# Fitting a minibinder to a Por secretion system sorting domain protein

How does a binder cover a greasy patch that has charges scattered around it? That is the problem posed by this site on a Por secretion system C-terminal sorting domain-containing protein from Chitinophagaceae. Its strands expose hydrophobic side chains beside acidic and basic ones, which are costly to pull away from water.

Target sequence: MYIQSLQPNLVDTSSYLTVQADRTGRLILKVLDVEGRMAKTVVTNISEGVQQLVVNMSDLVSGRYIMNAFSGDVFIKSIKFEKQ

Starting minibinder, 74 residues: MEIEVYIFKFPGGGRVVYVIVEKIKGKDIKEVKKEALKELKKVMKKEKLKLLDYKFERYDNIIFLFARVKIINQ

In silico complex, binder last:
Amino acid sequence: MYIQSLQPNLVDTSSYLTVQADRTGRLILKVLDVEGRMAKTVVTNISEGVQQLVVNMSDLVSGRYIMNAFSGDVFIKSIKFEKQ
Amino acid sequence: MEIEVYIFKFPGGGRVVYVIVEKIKGKDIKEVKKEALKELKKVMKKEKLKLLDYKFERYDNIIFLFARVKIINQ
Repeated sequence: MYIQSLQPNLVDTSSYLTVQADRTGRLILKVLDVEGRMAKTVVTNISEGVQQLVVNMSDLVSGRYIMNAFSGDVFIKSIKFEKQ
Repeated sequence: MEIEVYIFKFPGGGRVVYVIVEKIKGKDIKEVKKEALKELKKVMKKEKLKLLDYKFERYDNIIFLFARVKIINQ
């Protein structure tokens, strides 16, 4: 499983995560503020193929965030974004 | 049972440690958590980190130990 992009990375309400998987897997997104505090976790199952997931950010206060993405226990990528 | 450890640095001067344990099905969860904490302590000693807080989260056959830490000399 790998992640192509989170777009937009200047987020009003939601952003789109493009994910590619060779089989069904568990995606775990850990959204942290710049002090490392856990702001939210998103857990979803990913089907085989290329998908765009809607990641709702409407519950986040304005600020900068880091999203750590895991396929099960395997770290994939850190993605920086800003909530408006 | 397999354990992975990831450490992330933040611009605010803090760090987080993920201790991720998979293939926990059929295992005693108390012992899994104990092993995860043992691994966290080992990492904190090696990296000279002080624990601020931690929590466990479980997703099927996986347990995440998420810890906020800081460098002892800061």

All structures and binding effects described here are predicted by computer, and none was measured in a lab.

The binder lays its strands across target residues that include L32, F70 and F75, with the target's K30 and D73 close by. Each design below mutates the parent, meaning the best design so far, and is compared with it.

## Y18T

What happens when a tyrosine in the binder's second strand shrinks to threonine?

Result: Y18T ranks worse than the parent. Y18 rests against the target's K30, N68 and F70 and hydrogen-bonds to N68. Threonine is probably too short to do the same, though the variant has no reliable bound model to confirm this.

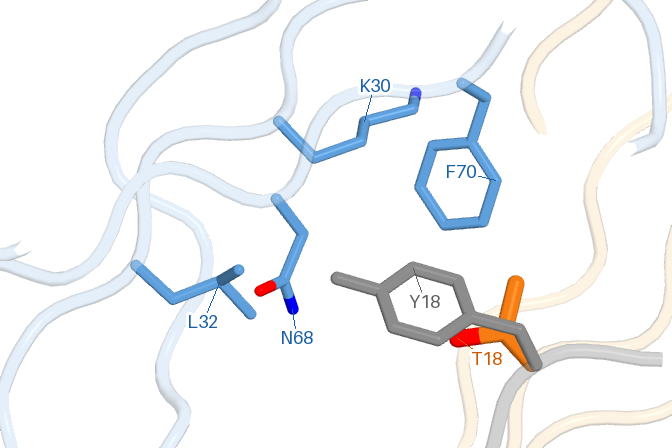
Y18T near target K30, L32, N68 and F70, with the old side chain gray, the new one orange and target residues blue. Dashes in these pictures mark polar contacts in a single prediction; some don't hold up in repeat predictions, and the text doesn't count them.

## V16R

Can arginine stand in for valine on the same strand?

Result: V16R is predicted to bind far worse. V16 nestles against the target's L32 and G36. The variant cannot be placed with confidence, but a long, charged side chain is plausibly a poor match for this nonpolar spot.

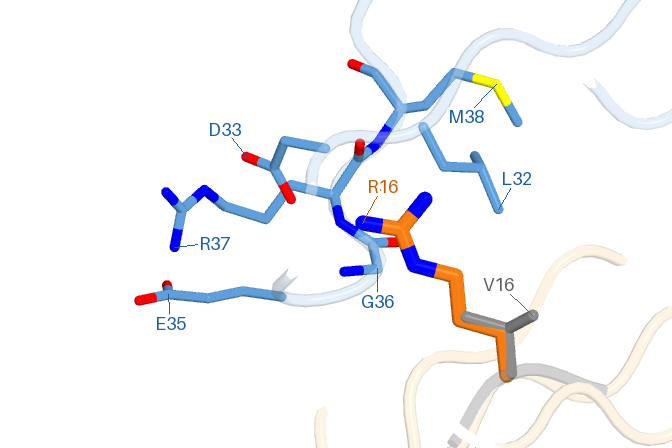
V16R laid onto the parent's pose, near target L32, G36 and M38.

## I20K

How does lysine fare in place of the second strand's isoleucine?

Result: Predicted affinity decreases sharply with I20K. I20 lies against the target's F70 and D73. Lysine could in principle pair with the aspartate, but no dependable complex emerges. Burying its charge beside the aromatic ring may cost too much.

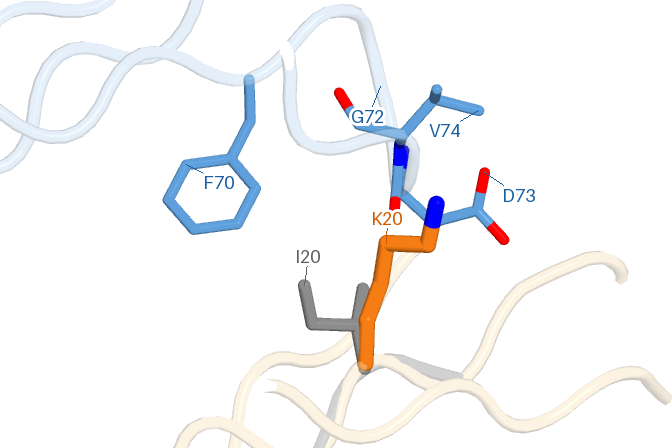
I20K laid onto the parent's pose, near target F70, G72, D73 and V74.

## D60S

What does swapping a loop aspartate for serine do?

Result: D60S scores about level with the parent, which stays. D60 forms a salt bridge with the target's R26, whereas serine only grazes it. That bridge seems to contribute little, as is common for ion pairs open to water.

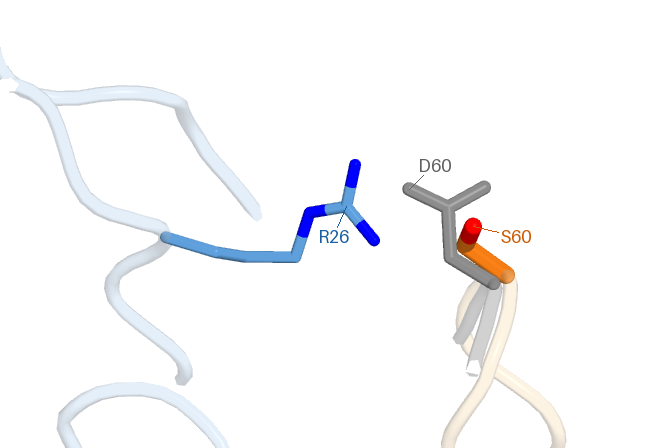
D60S beside target R26.

## I20V

Does trimming position 20 by one carbon matter?

Result: I20V ranks about the same and is not kept. Valine still meets the target's D73 but no longer reaches F70. That contact appears dispensable as long as the side chain remains compact and nonpolar.

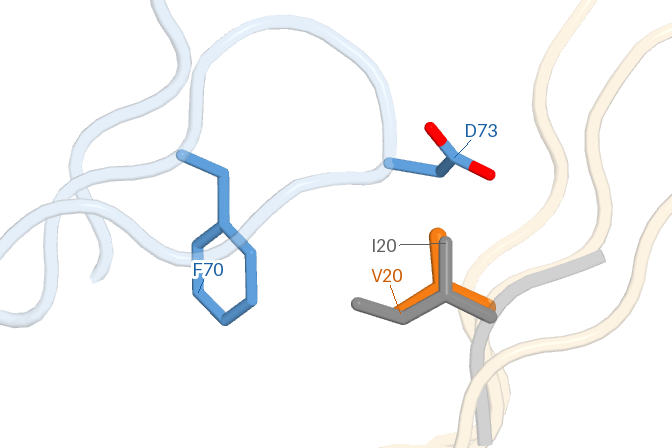
I20V beside target F70 and D73.

## E22N

What if a glutamate further along the second strand becomes a neutral amide?

Result: E22N is predicted to bind far better and becomes the parent. E22 holds its negative charge against the target's equally negative D73. Asparagine keeps the contact and adds a hydrogen bond to D73, so the gain likely comes from trading repulsion for a well-fitted polar interaction.

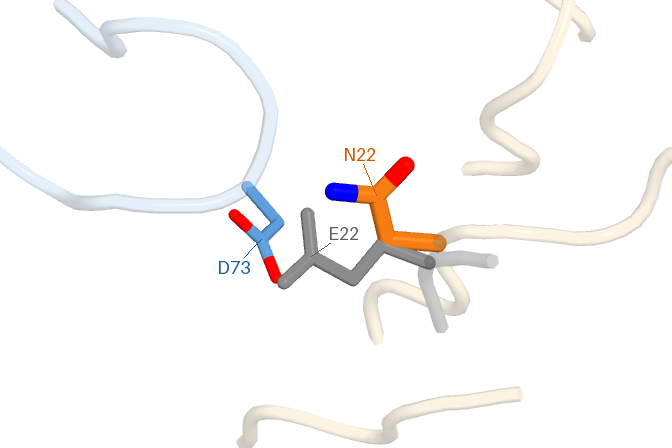
E22N beside target D73.

## Y18F

How does the new parent respond when Y18 loses its hydroxyl?

Result: Y18F scores below the parent. The ring still meets the target's K30 and F70 and now touches L32 and M38, but its contact and hydrogen bond with N68 are gone. Elsewhere, binder F8 reaches target F70 and binder G12 gains a backbone hydrogen bond to target V34, while binder V16 leaves target L32. Together with Y18T, this suggests the site prefers a hydroxyl held out at tyrosine's length.

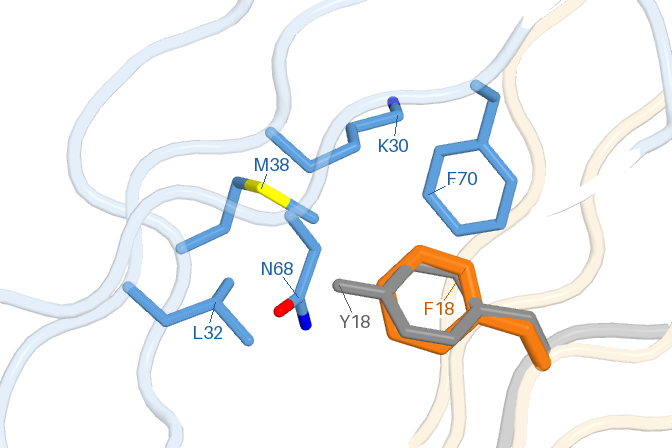
Y18F among target K30, L32, M38, N68 and F70.

## I20K, with N22 in place

Does lysine at position 20 behave differently once the nearby binder residue 22 is neutral?

Result: I20K again ranks far worse. Isoleucine's fit against the target's F70 and D73 is given up, and no trustworthy bound structure replaces it. The trouble therefore seems to lie with lysine itself at this position.

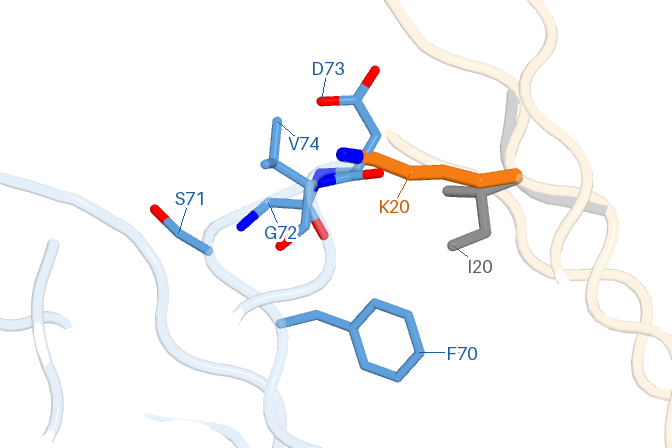
I20K laid onto the parent's pose, near target F70, S71, G72, D73 and V74.

## Y59R

Can arginine take over from a tyrosine in the third strand?

Result: Y59R scores far below the parent. Y59 covers the target's I28, K30, T41 and V43 and hydrogen-bonds to K30. The variant's placement is uncertain, but it probably sacrifices that packing while bringing a positive charge toward the target's lysine.

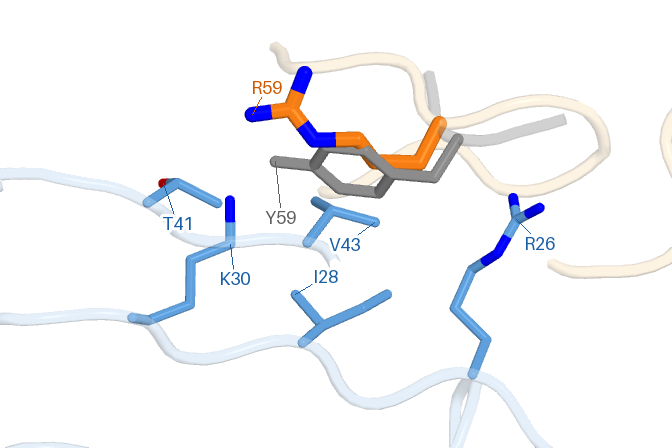
Y59R near target R26, I28, K30, T41 and V43.

## K23G

What comes of replacing a loop lysine with glycine?

Result: Predicted affinity decreases with K23G. Neither residue makes a lasting contact with the target, so the contacts do not explain this. Glycine might loosen the binder's backbone next to N22.

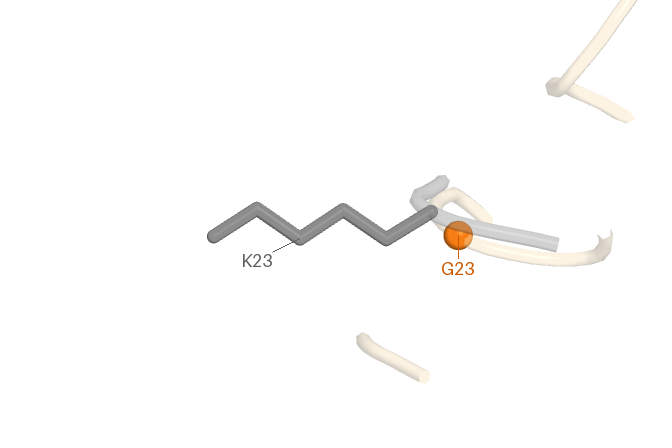
K23G, with no target residue close enough to be drawn.

## P11E

What if the proline in the first strand becomes glutamate?

Result: P11E leaves predicted affinity essentially unchanged, and the parent stays. Proline only brushes the target's V34 and glutamate finds no consistent partner, so little seems to be at stake.

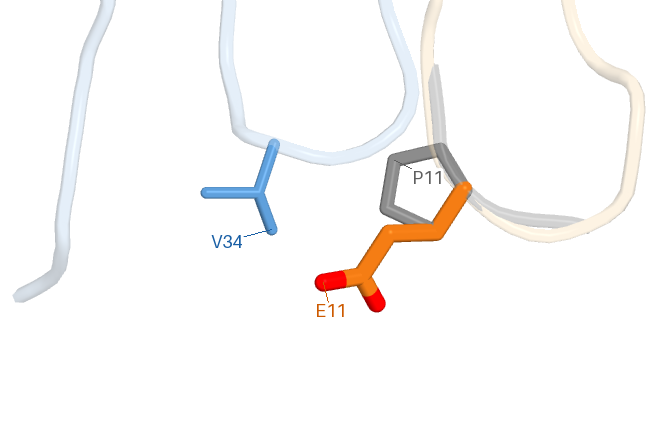
P11E near target V34.

## N22R

How does a positive charge at position 22 compare with the amide?

Result: N22R is predicted to bind far worse. Arginine stays against the target's D73 and replaces asparagine's hydrogen bond with a salt bridge. Binder I62 also reaches D73, and binder E2 and E4 no longer sit near its charge. However, binder Y6 loses its hydrogen bond to the D73 backbone. Making room for arginine may disturb the fit around this loop, though the contacts alone do not account for so large a drop.

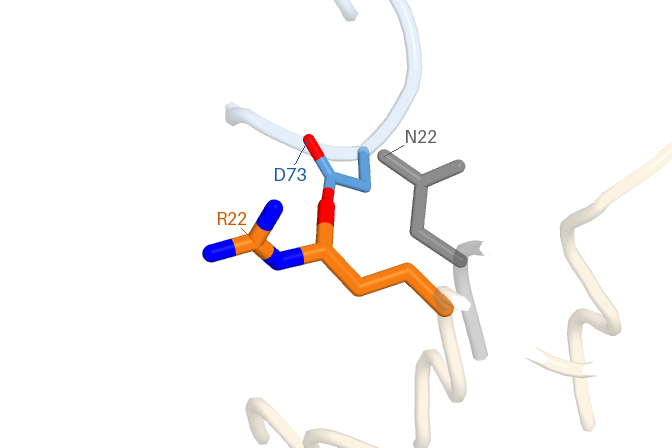
N22R beside target D73.

## G14I

What happens when a glycine in the second strand gains a branched side chain?

Result: G14I ranks better and joins E22N in the parent. Glycine has no stable target contact, and isoleucine only skims the target's E35. Binder R68, however, gains a hydrogen bond to the E35 backbone. The benefit may be indirect, since isoleucine favors strand geometry and could steady this part of the sheet.

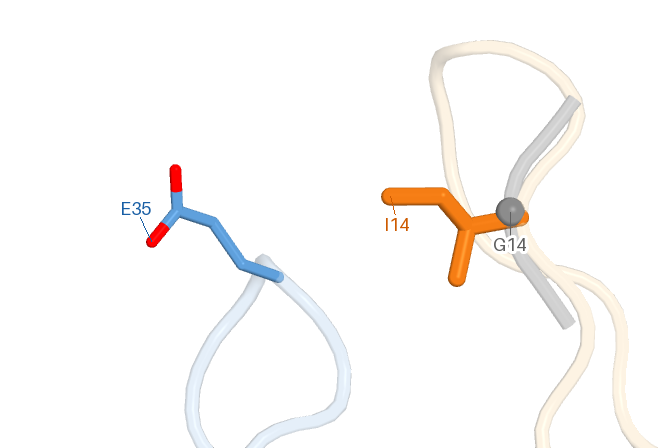
G14I near target E35.

## E4K

What does reversing a charge on the first strand do?

Result: Predicted affinity increases with E4K, and the mutation is carried forward. E4 presses an acidic group toward the target's D73. Lysine keeps the contact and forms a salt bridge, presumably turning repulsion into attraction.

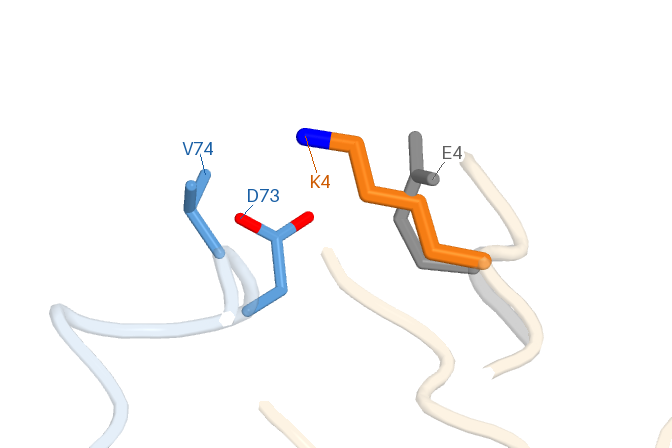
E4K beside target D73 and V74.

## P11Q

How does uncharged glutamine fare at position 11?

Result: P11Q ranks about even with the parent and is not adopted. Proline's light touch on the target's V34 disappears, and glutamine settles on nothing in its place. As with P11E, this position appears peripheral to the interface.

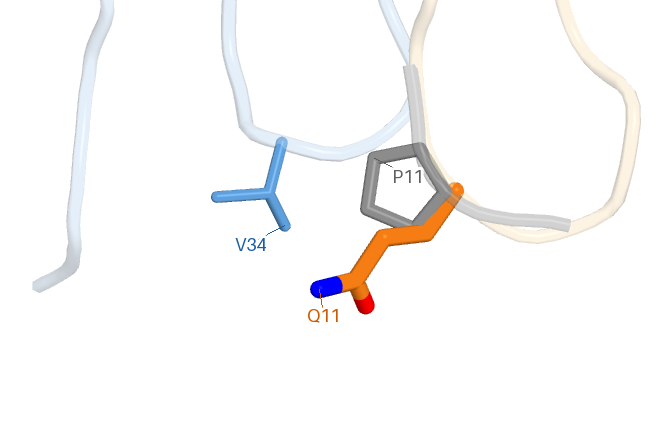
P11Q near target V34.

## I20Y

Does an aromatic ring suit position 20?

Result: I20Y scores far below the parent. Tyrosine keeps isoleucine's contacts with the target's F70 and D73 and adds G72. Around it, binder Y18 gains target L32, but binder F64 loses target F70 and binder K55 loses target M38. The larger ring seems to disrupt the packing of other residues.

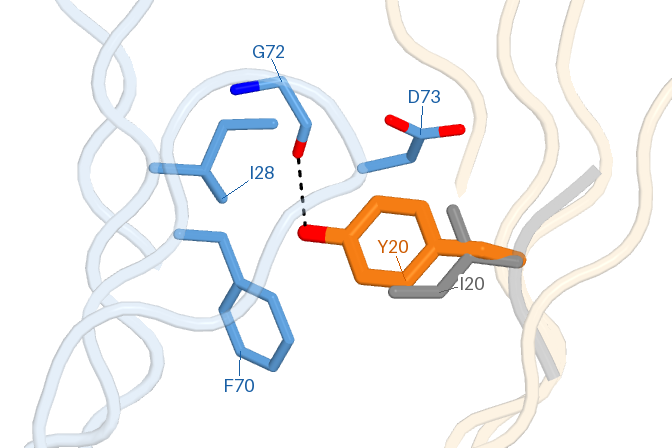
I20Y among target I28, F70, G72 and D73.

## E57F

What if a third-strand glutamate gives way to phenylalanine?

Result: E57F is predicted to bind about as well as the parent, which is retained. E57 makes a salt bridge with the target's K30 and a hydrogen bond with T41. Phenylalanine leans on the target's M38 instead, while binder K55 loses its own contact there. The new packing may roughly offset those losses.

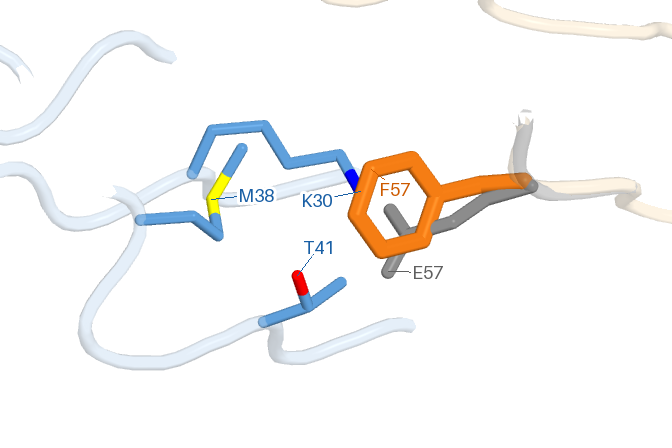
E57F near target K30, M38 and T41.

## E4K+G14I+E22N

The best design of the series carries E4K+G14I+E22N. It ranks far better than the start, and its interface is predicted with confidence.

Final sequence: MEIKVYIFKFPGGIRVVYVIVNKIKGKDIKEVKKEALKELKKVMKKEKLKLLDYKFERYDNIIFLFARVKIINQ

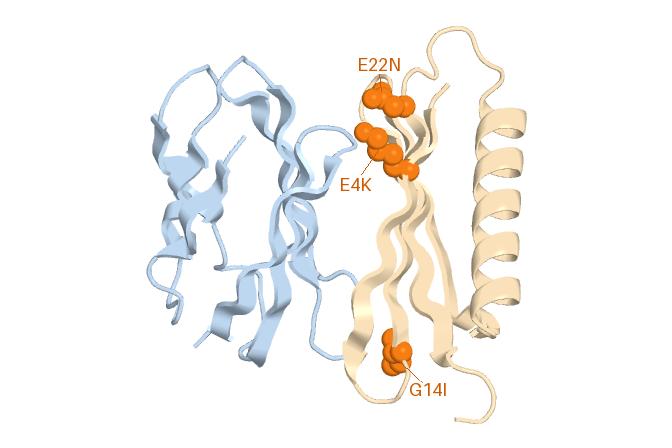
The whole final complex, with the target pale blue, the binder pale orange and the side chains changed by E4K+G14I+E22N as orange spheres.

## What this target wants from a binder

The predictions favor a sheet of aromatic and compact nonpolar side chains over the target's strands. Tyrosine suits binder positions 18 and 59, where it combines packing with hydrogen bonds to the target's N68 and K30, respectively. Valine fits at 16, and either isoleucine or valine at 20. Binder Y6, F8, F10, F64 and F66 also cover the hydrophobic surface in the model, although no mutation tests them.

Near the target's D73, the predictions favor replacing acids, and the replacement depends on position: asparagine at binder 22 and lysine at 4. At the margins they prefer isoleucine at 14 and lysine at 23 over glycine, while positions 11, 57 and 60 tolerate the substitutions tried.

They argue against arginine at 16, 22 or 59, and against lysine or a bulky ring at 20. An opposite charge on the target is not reason enough to add one to the binder, because a salt bridge appears to help only where the side chain also fits.